The target was a Tll0287-like domain-containing protein from Atopomonas.

Target sequence: MKALAVLTLALAANAVAAQTPLEAEAQDITEAFMLSLKSSLTASLQEGGPVEAIQHCQHLAPSLAEQFARKGWQVGRTSLKLRNPNNAPDEWELAQLLAFAKRLEQGEKPAALFASQQEGGEFRYMQAIVVGKPCLACHGESLTAEISQILDARYPQDKARGYTAGQLRGAFTLRKALNEP

Starting minibinder sequence: DENRVLSREEIERIVRLFYESDGFEPSDYLIELATDLLFARYNGRVTKGNMRRVFELLGADNFEEIYRRIQ

Predicted starting complex, target first:
Amino acid sequence: MKALAVLTLALAANAVAAQTPLEAEAQDITEAFMLSLKSSLTASLQEGGPVEAIQHCQHLAPSLAEQFARKGWQVGRTSLKLRNPNNAPDEWELAQLLAFAKRLEQGEKPAALFASQQEGGEFRYMQAIVVGKPCLACHGESLTAEISQILDARYPQDKARGYTAGQLRGAFTLRKALNEP
Amino acid sequence: DENRVLSREEIERIVRLFYESDGFEPSDYLIELATDLLFARYNGRVTKGNMRRVFELLGADNFEEIYRRIQ
């Protein structure tokens, strides 16, 4: 009786892209950023309505970005329909947005729509932003006259209206210079 | 002729062929979205060279084949 117990070492490394510490940190920052903005938006809408929410968001997002800047992260957002024209994507960001839009149509869940790159001593990370119901108060196809007036005054080139729930809006975009200790 | 400016129609055809080359049939919404993004990035003037760069960043090596097909 020949016992052929050959333990074949699996030579095919299914290189599941292991999440690096930098990618995990970027995801944590993005989640904290999303939660802070969503919580503040929801509270402002409940207490003061859409006008007060817009005013609060103008301050909160830069303040949050500044907090992470002190930790070496540049945190921003880019958009498919620009509310702020200074947020236009660069070429790498554009490419990732094109890929996210395809992946979303193929049925990938919004939380899975991220990408990262480490090149030239810089780490970059992007996470798709998909429109949820709270976002439609200021981004939807129908806006109150009051909301329309404040958006027109503060964002005269606003292109961020007309989204429907489930559509890709843009992405968080993060950078960190990889300076060695 | 990397400086040749592409029409919106040419860009839409390139984008459609790009997605189709992966065996994916893009919706009209996706084509419009991708095209609008390209115009936003390049301030309304999208050149052949701009499109080649985007293909490179997407990891695609078939830009010249696709470009030839839309001629």

All structures and binding changes described here were computational predictions rather than laboratory measurements.

The first candidate, L57N, was predicted to weaken binding. Leu57, in the binder's third helix, had rested against target Glu91 and Trp92, whereas the asparagine variant could not be placed reliably. A small polar amide probably covered the tryptophan less well.

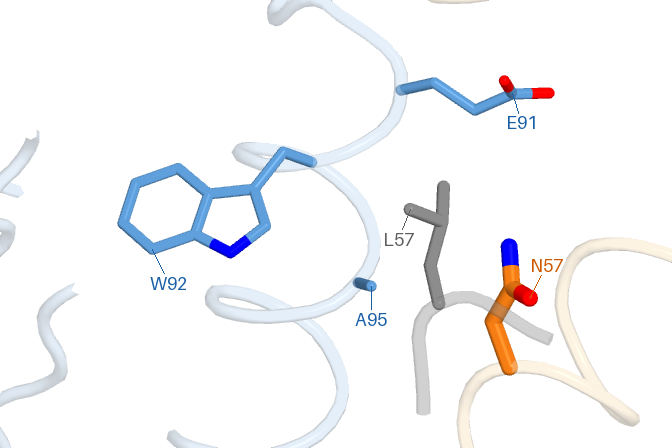
L57N beside target Glu91, Trp92 and Ala95, with the old side chain gray, the new one orange and target residues blue. Throughout, dashed lines are the polar contacts of just the one model drawn; the discussion ignores those that don't recur across predictions.

R41L, in the second helix, was expected to reduce affinity. The parent's Arg41 hydrogen-bonded to the backbone of target Pro89 and lay against Asp90 and Leu94. Leucine offered neither a side-chain hydrogen bond nor a charge suited to this acidic patch, though its pose was uncertain.

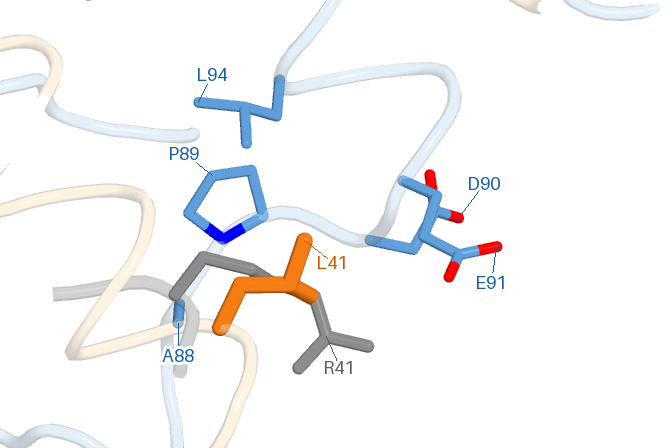
R41L with target Pro89, Asp90, Glu91 and Leu94.

With Y29L, binding was predicted to weaken. Tyr29, early in the binder's second helix, had leaned on target Gln167. No dependable pose emerged for leucine, which may have been a poor partner for that polar surface.

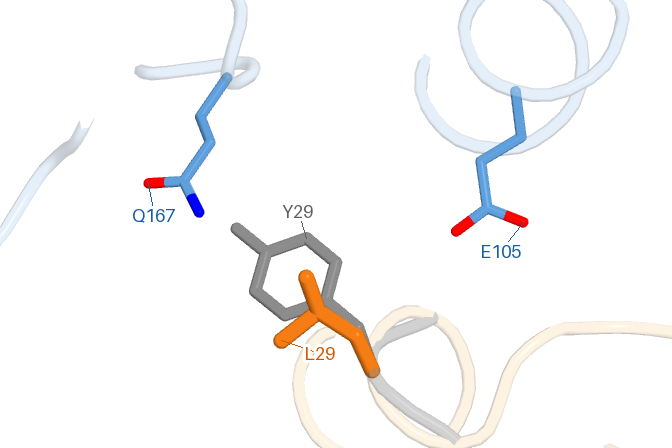
Y29L laid onto the parent's pose, near target Glu105 and Gln167.

L37W was expected to reduce affinity sharply. The binder's Leu37 had nestled among target Leu80, Leu94, Leu97 and Leu98. The bulky indole probably overfilled this hydrophobic pocket, and the variant found no settled position.

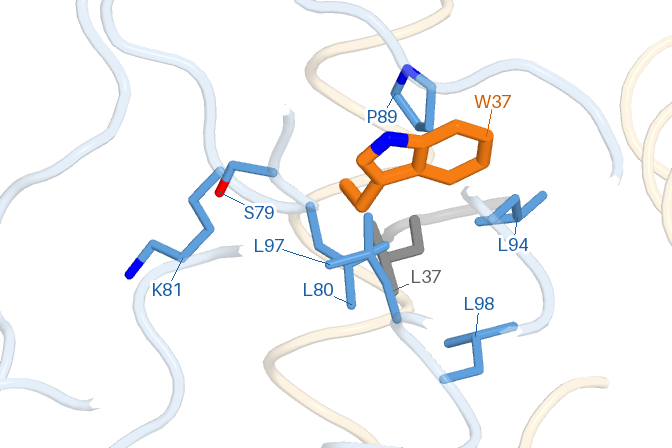
L37W among target Leu80, Leu94, Leu97 and Leu98.

Combining S27Y, L33I and R41H was predicted to weaken binding greatly. In the parent, loop residue Ser27 hydrogen-bonded to target Glu105, Leu33 touched target Leu80, and Arg41 reached the target's Pro89 backbone. The candidate's pose was unreliable, and no mutation could be singled out.

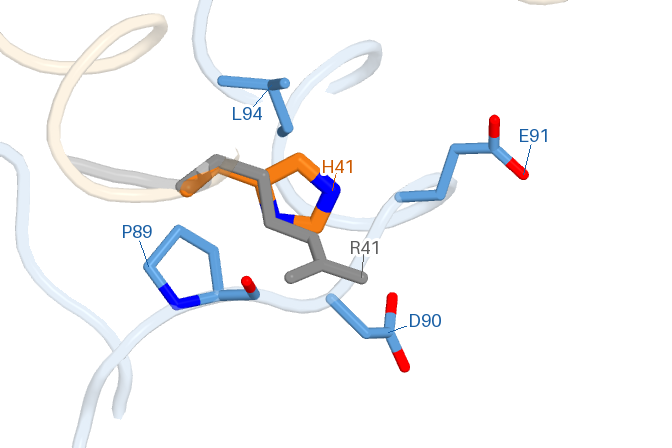
R41H with target Pro89, Asp90, Glu91 and Leu94.

A large loss of affinity was also expected from S27G, L33I and L38D together. Glycine removed the hydroxyl that bonded to target Glu105, isoleucine reshaped the side chain facing Leu80, and aspartate put a charge where leucine had grazed target Leu94. Any of these might have contributed, and the binder could not be docked with confidence.

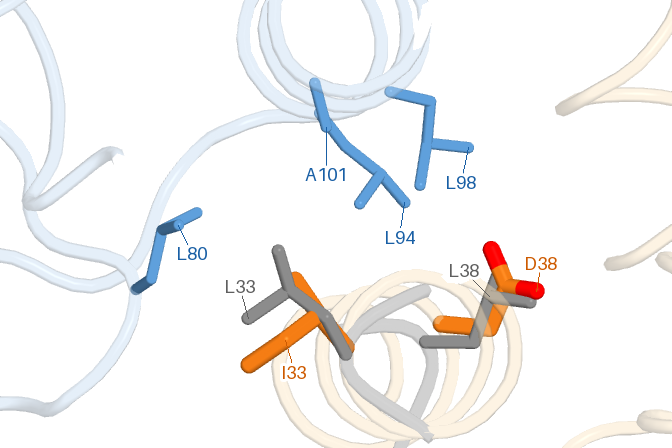
L33I and L38D laid onto the parent's pose, near target Leu80, Leu94 and Leu98.

Y29E was predicted to strengthen binding, and this candidate became the parent. Glutamate only brushed target Gln167, but contacts shifted elsewhere: binder Leu33 gained target Lys81, and binder Leu37 gained Leu82 and Pro89. The hydrogen bonds from binder Ser27 and Arg41 were lost, as was Leu30's contact with target Glu105. The acid may have favored a pose closer to the target's Lys81 loop.

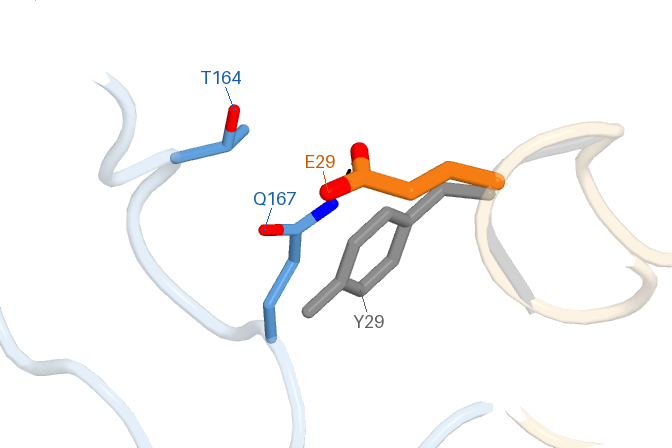
Y29E near target Thr164 and Gln167, with the previous binder laid onto the new pose.

L30V was expected to reduce affinity substantially. Leu30, in the binder's second helix, had sat against target Ala101, while valine met Glu105 instead. The shorter, beta-branched side chain perhaps failed to reach the small nonpolar patch.

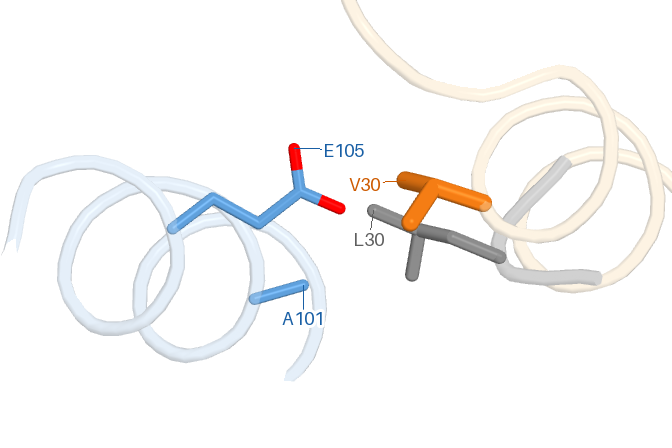
L30V with target Ala101 and Glu105.

The candidate carrying D22E, E25D and P26Y was predicted to bind much more weakly. The parent's Asp22 formed a salt bridge with target Lys102, while its loop residues Glu25 and Pro26 had no lasting target contacts. A longer acid or a loop without its rigid proline could have disturbed the fit, but the uncertain pose left this open.

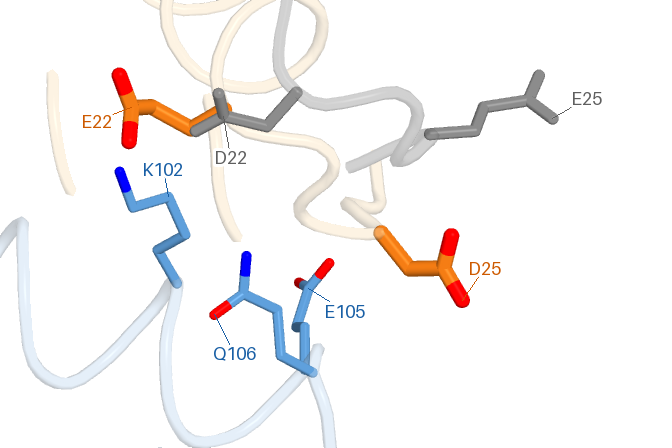
D22E and E25D laid onto the parent's pose, near target Lys102, Glu105 and Gln106.

For L30K, the prediction was far weaker binding. A charged side chain replaced the leucine on target Ala101, and no trustworthy pose resulted. Together with valine, this suggested that the position needed both leucine's length and its nonpolar character.

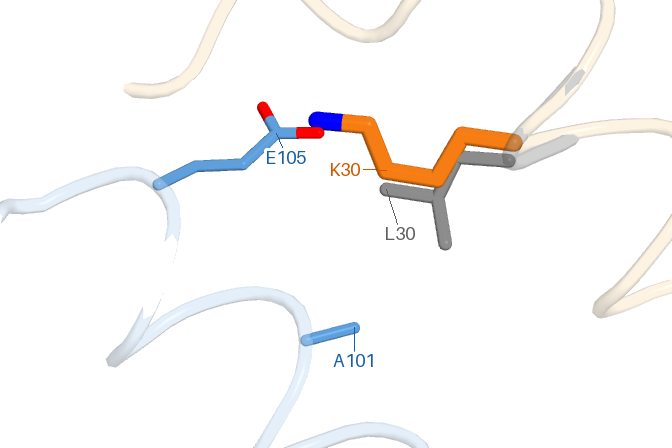
L30K laid onto the parent's pose, near target Ala101 and Glu105.

F18Y was expected to enhance affinity greatly and was carried forward. Phe18, in the binder's first helix, had made no persistent target contact, whereas tyrosine hydrogen-bonded to target Lys102. The added hydroxyl apparently supplied a polar partner while preserving the ring.

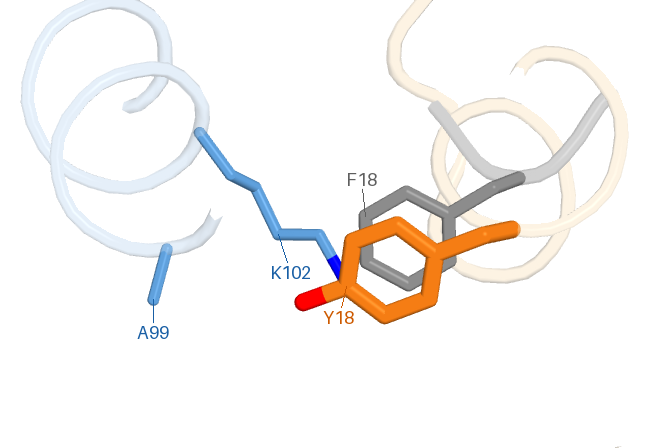
F18Y with target Ala99 and Lys102.

V54I left predicted binding essentially unchanged, so the parent was retained. Val54, in the binder's third helix, had skimmed target Leu94, Ala95 and Leu98. The slightly larger isoleucine pressed against Glu91 and Leu94, but the closer contact brought no evident benefit.

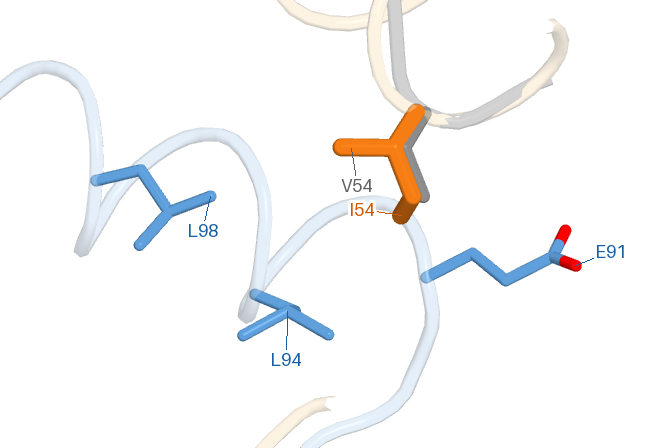
V54I with target Glu91, Leu94 and Leu98.

A40D was predicted to weaken binding markedly. Ala40, in the binder's second helix, had touched target Pro85, and aspartate instead formed a salt bridge with Lys159. However, binder Tyr18 lost its hydrogen bond to target Lys102, and Leu37 parted from target Leu82. The new ion pair may have drawn the binder into a poorer fit.

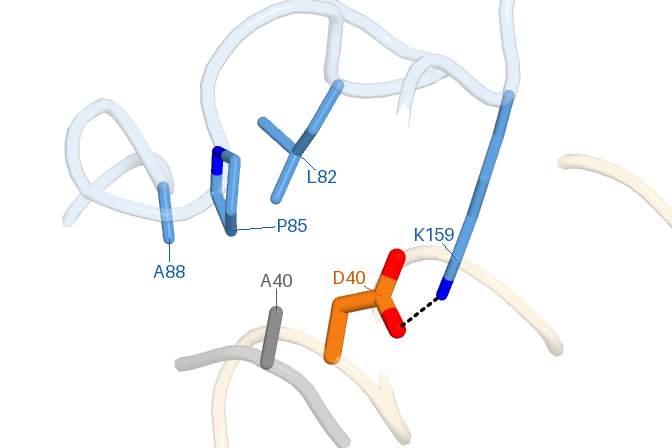
A40D with target Leu82, Pro85, Ala88 and Lys159.

Shortening an acid through E29D was expected to reduce affinity. The parent's Glu29 lightly touched target Lys81 and Gln167, while aspartate held no stable contact, and binder Tyr18's hydrogen bond to target Lys102 disappeared. Reach therefore seemed to matter alongside charge.

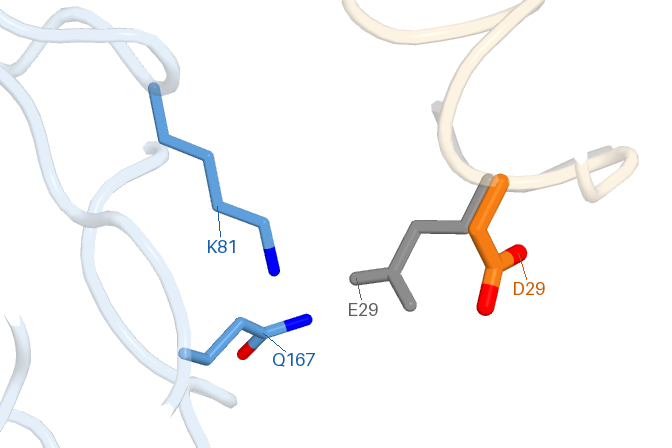
E29D with target Lys81 and Gln167.

A40R was predicted to have little effect on binding and was not adopted. Where alanine had simply touched target Pro85, arginine hydrogen-bonded to its backbone and lay on Ala88. Binder Leu57 also gained a backbone hydrogen bond to target Gln96. Lost contacts from binder Leu37 to target Leu82 and from Arg41 to target Leu94 may have offset these gains.

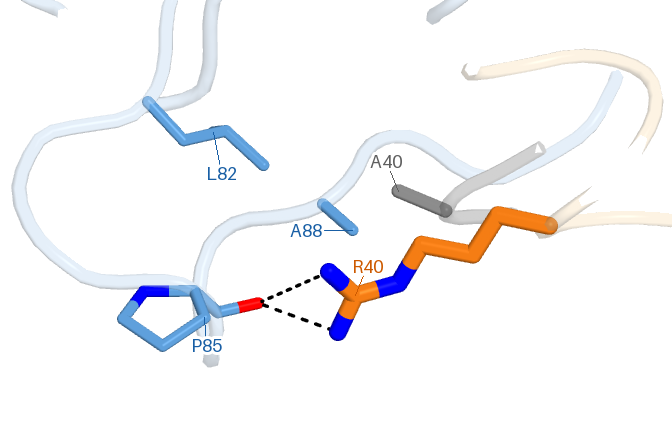
A40R with target Leu82, Pro85 and Ala88.

F24L, L33E and L37G together were expected to reduce affinity severely. The parent's Phe24 had covered target Lys102 and Glu105, its Leu33 met Leu80 and Lys81, and its Leu37 contacted Leu80, Leu82, Pro89 and Leu94. The pose became indeterminate. Stripping away so much hydrophobic surface was a plausible cause, though the individual effects were not separable.

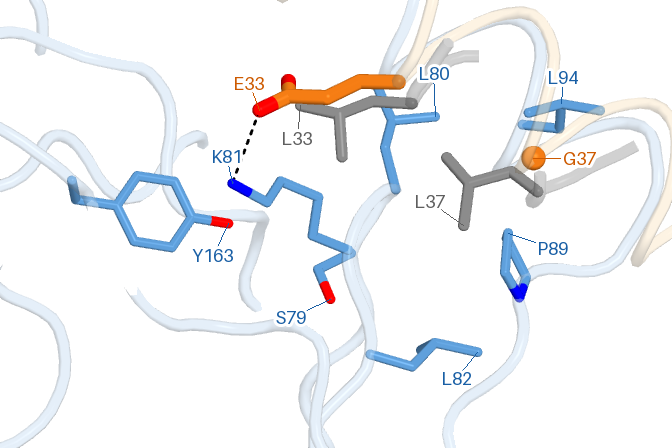
L37G and L33E near target Leu80, Lys81, Leu82, Pro89 and Leu94.

Much weaker binding was predicted for L37I, R41Y and R53S in combination. Binder Ile37 kept target Leu80 and gained Leu98 but lost Leu82, Pro89 and Leu94. Tyr41 added contacts with target Pro89 and Glu91, including a hydrogen bond to the Glu91 backbone, while Ser53 gave up arginine's salt bridge to Glu91. Binder Tyr18 and Tyr19 also lost their hydrogen bonds to target Lys102 and the Leu98 backbone. New bonds from binder Ser27 to target Glu105 apparently could not compensate.

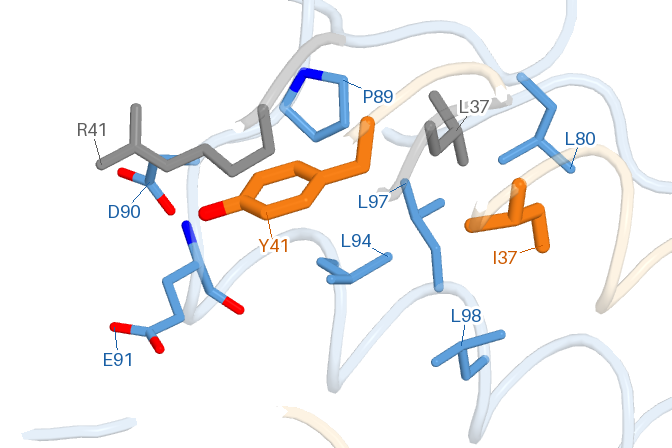
R41Y and L37I with target Leu80, Pro89, Asp90, Glu91, Leu94 and Leu98.

The combination of F24V, A40R and V54I was expected to enhance affinity, and all three were kept. Binder Val24 touched target Glu105 and Gln106, where phenylalanine had covered Lys102 and Glu105. Arg40 again engaged target Pro85 and Ala88, and Ile54 only grazed Glu91 and Ala95. Binder Glu29 settled against target Lys81, Leu57 gained a backbone hydrogen bond to target Gln96, and Tyr18 now bonded to target Lys102 through its backbone instead of its hydroxyl. Binder Leu30 and Leu37 lost target Ala101 and Leu82, respectively. A40R and V54I had each been neutral alone, but F24V was never tried separately, so the gain could have come from it or from the combination.

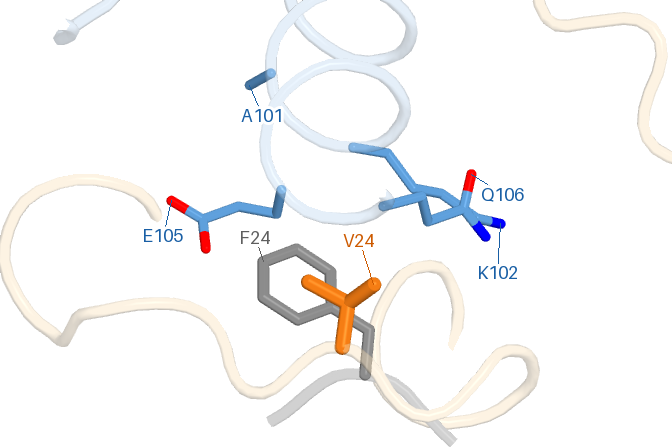
F24V with target Ala101, Lys102, Glu105 and Gln106.

That candidate was the best overall. It carried F18Y, F24V, Y29E, A40R and V54I, had a confidently modelled interface, and was predicted to bind far more strongly than the starting design.

Final sequence: DENRVLSREEIERIVRLYYESDGVEPSDELIELATDLLFRRYNGRVTKGNMRRIFELLGADNFEEIYRRIQ

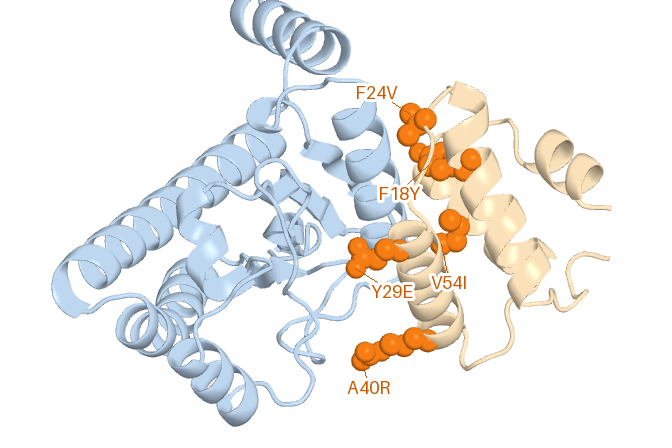
The final complex, with the target pale blue, the binder pale orange and side chains differing from the start as orange spheres.

The predictions favored a hydrophobic center, with binder Leu37 against target Leu80, Pro89 and Leu94, Leu57 on target Trp92, and Leu58 on target Ala95, Leu98 and Ala99. Leucine was also preferred at binder position 30, although its direct contact had faded in the final model.

Around that center, they favored polar partners with suitable reach. Target Lys102 was met by binder Tyr18, Tyr19 and Asp22, with Tyr19 also bonding to the target's Leu98 backbone. Target Lys81 formed a salt bridge with binder Glu29, and the acidic Asp90 and Glu91 faced binder Arg41, Tyr42 and Arg53.

Within the binder, the predictions disfavored tryptophan at 37, valine or lysine at 30, asparagine at 57, leucine at 41, leucine or aspartate at 29, and aspartate at 40. A new salt bridge or closer packing was not enough to improve predicted affinity, particularly when established contacts were lost elsewhere.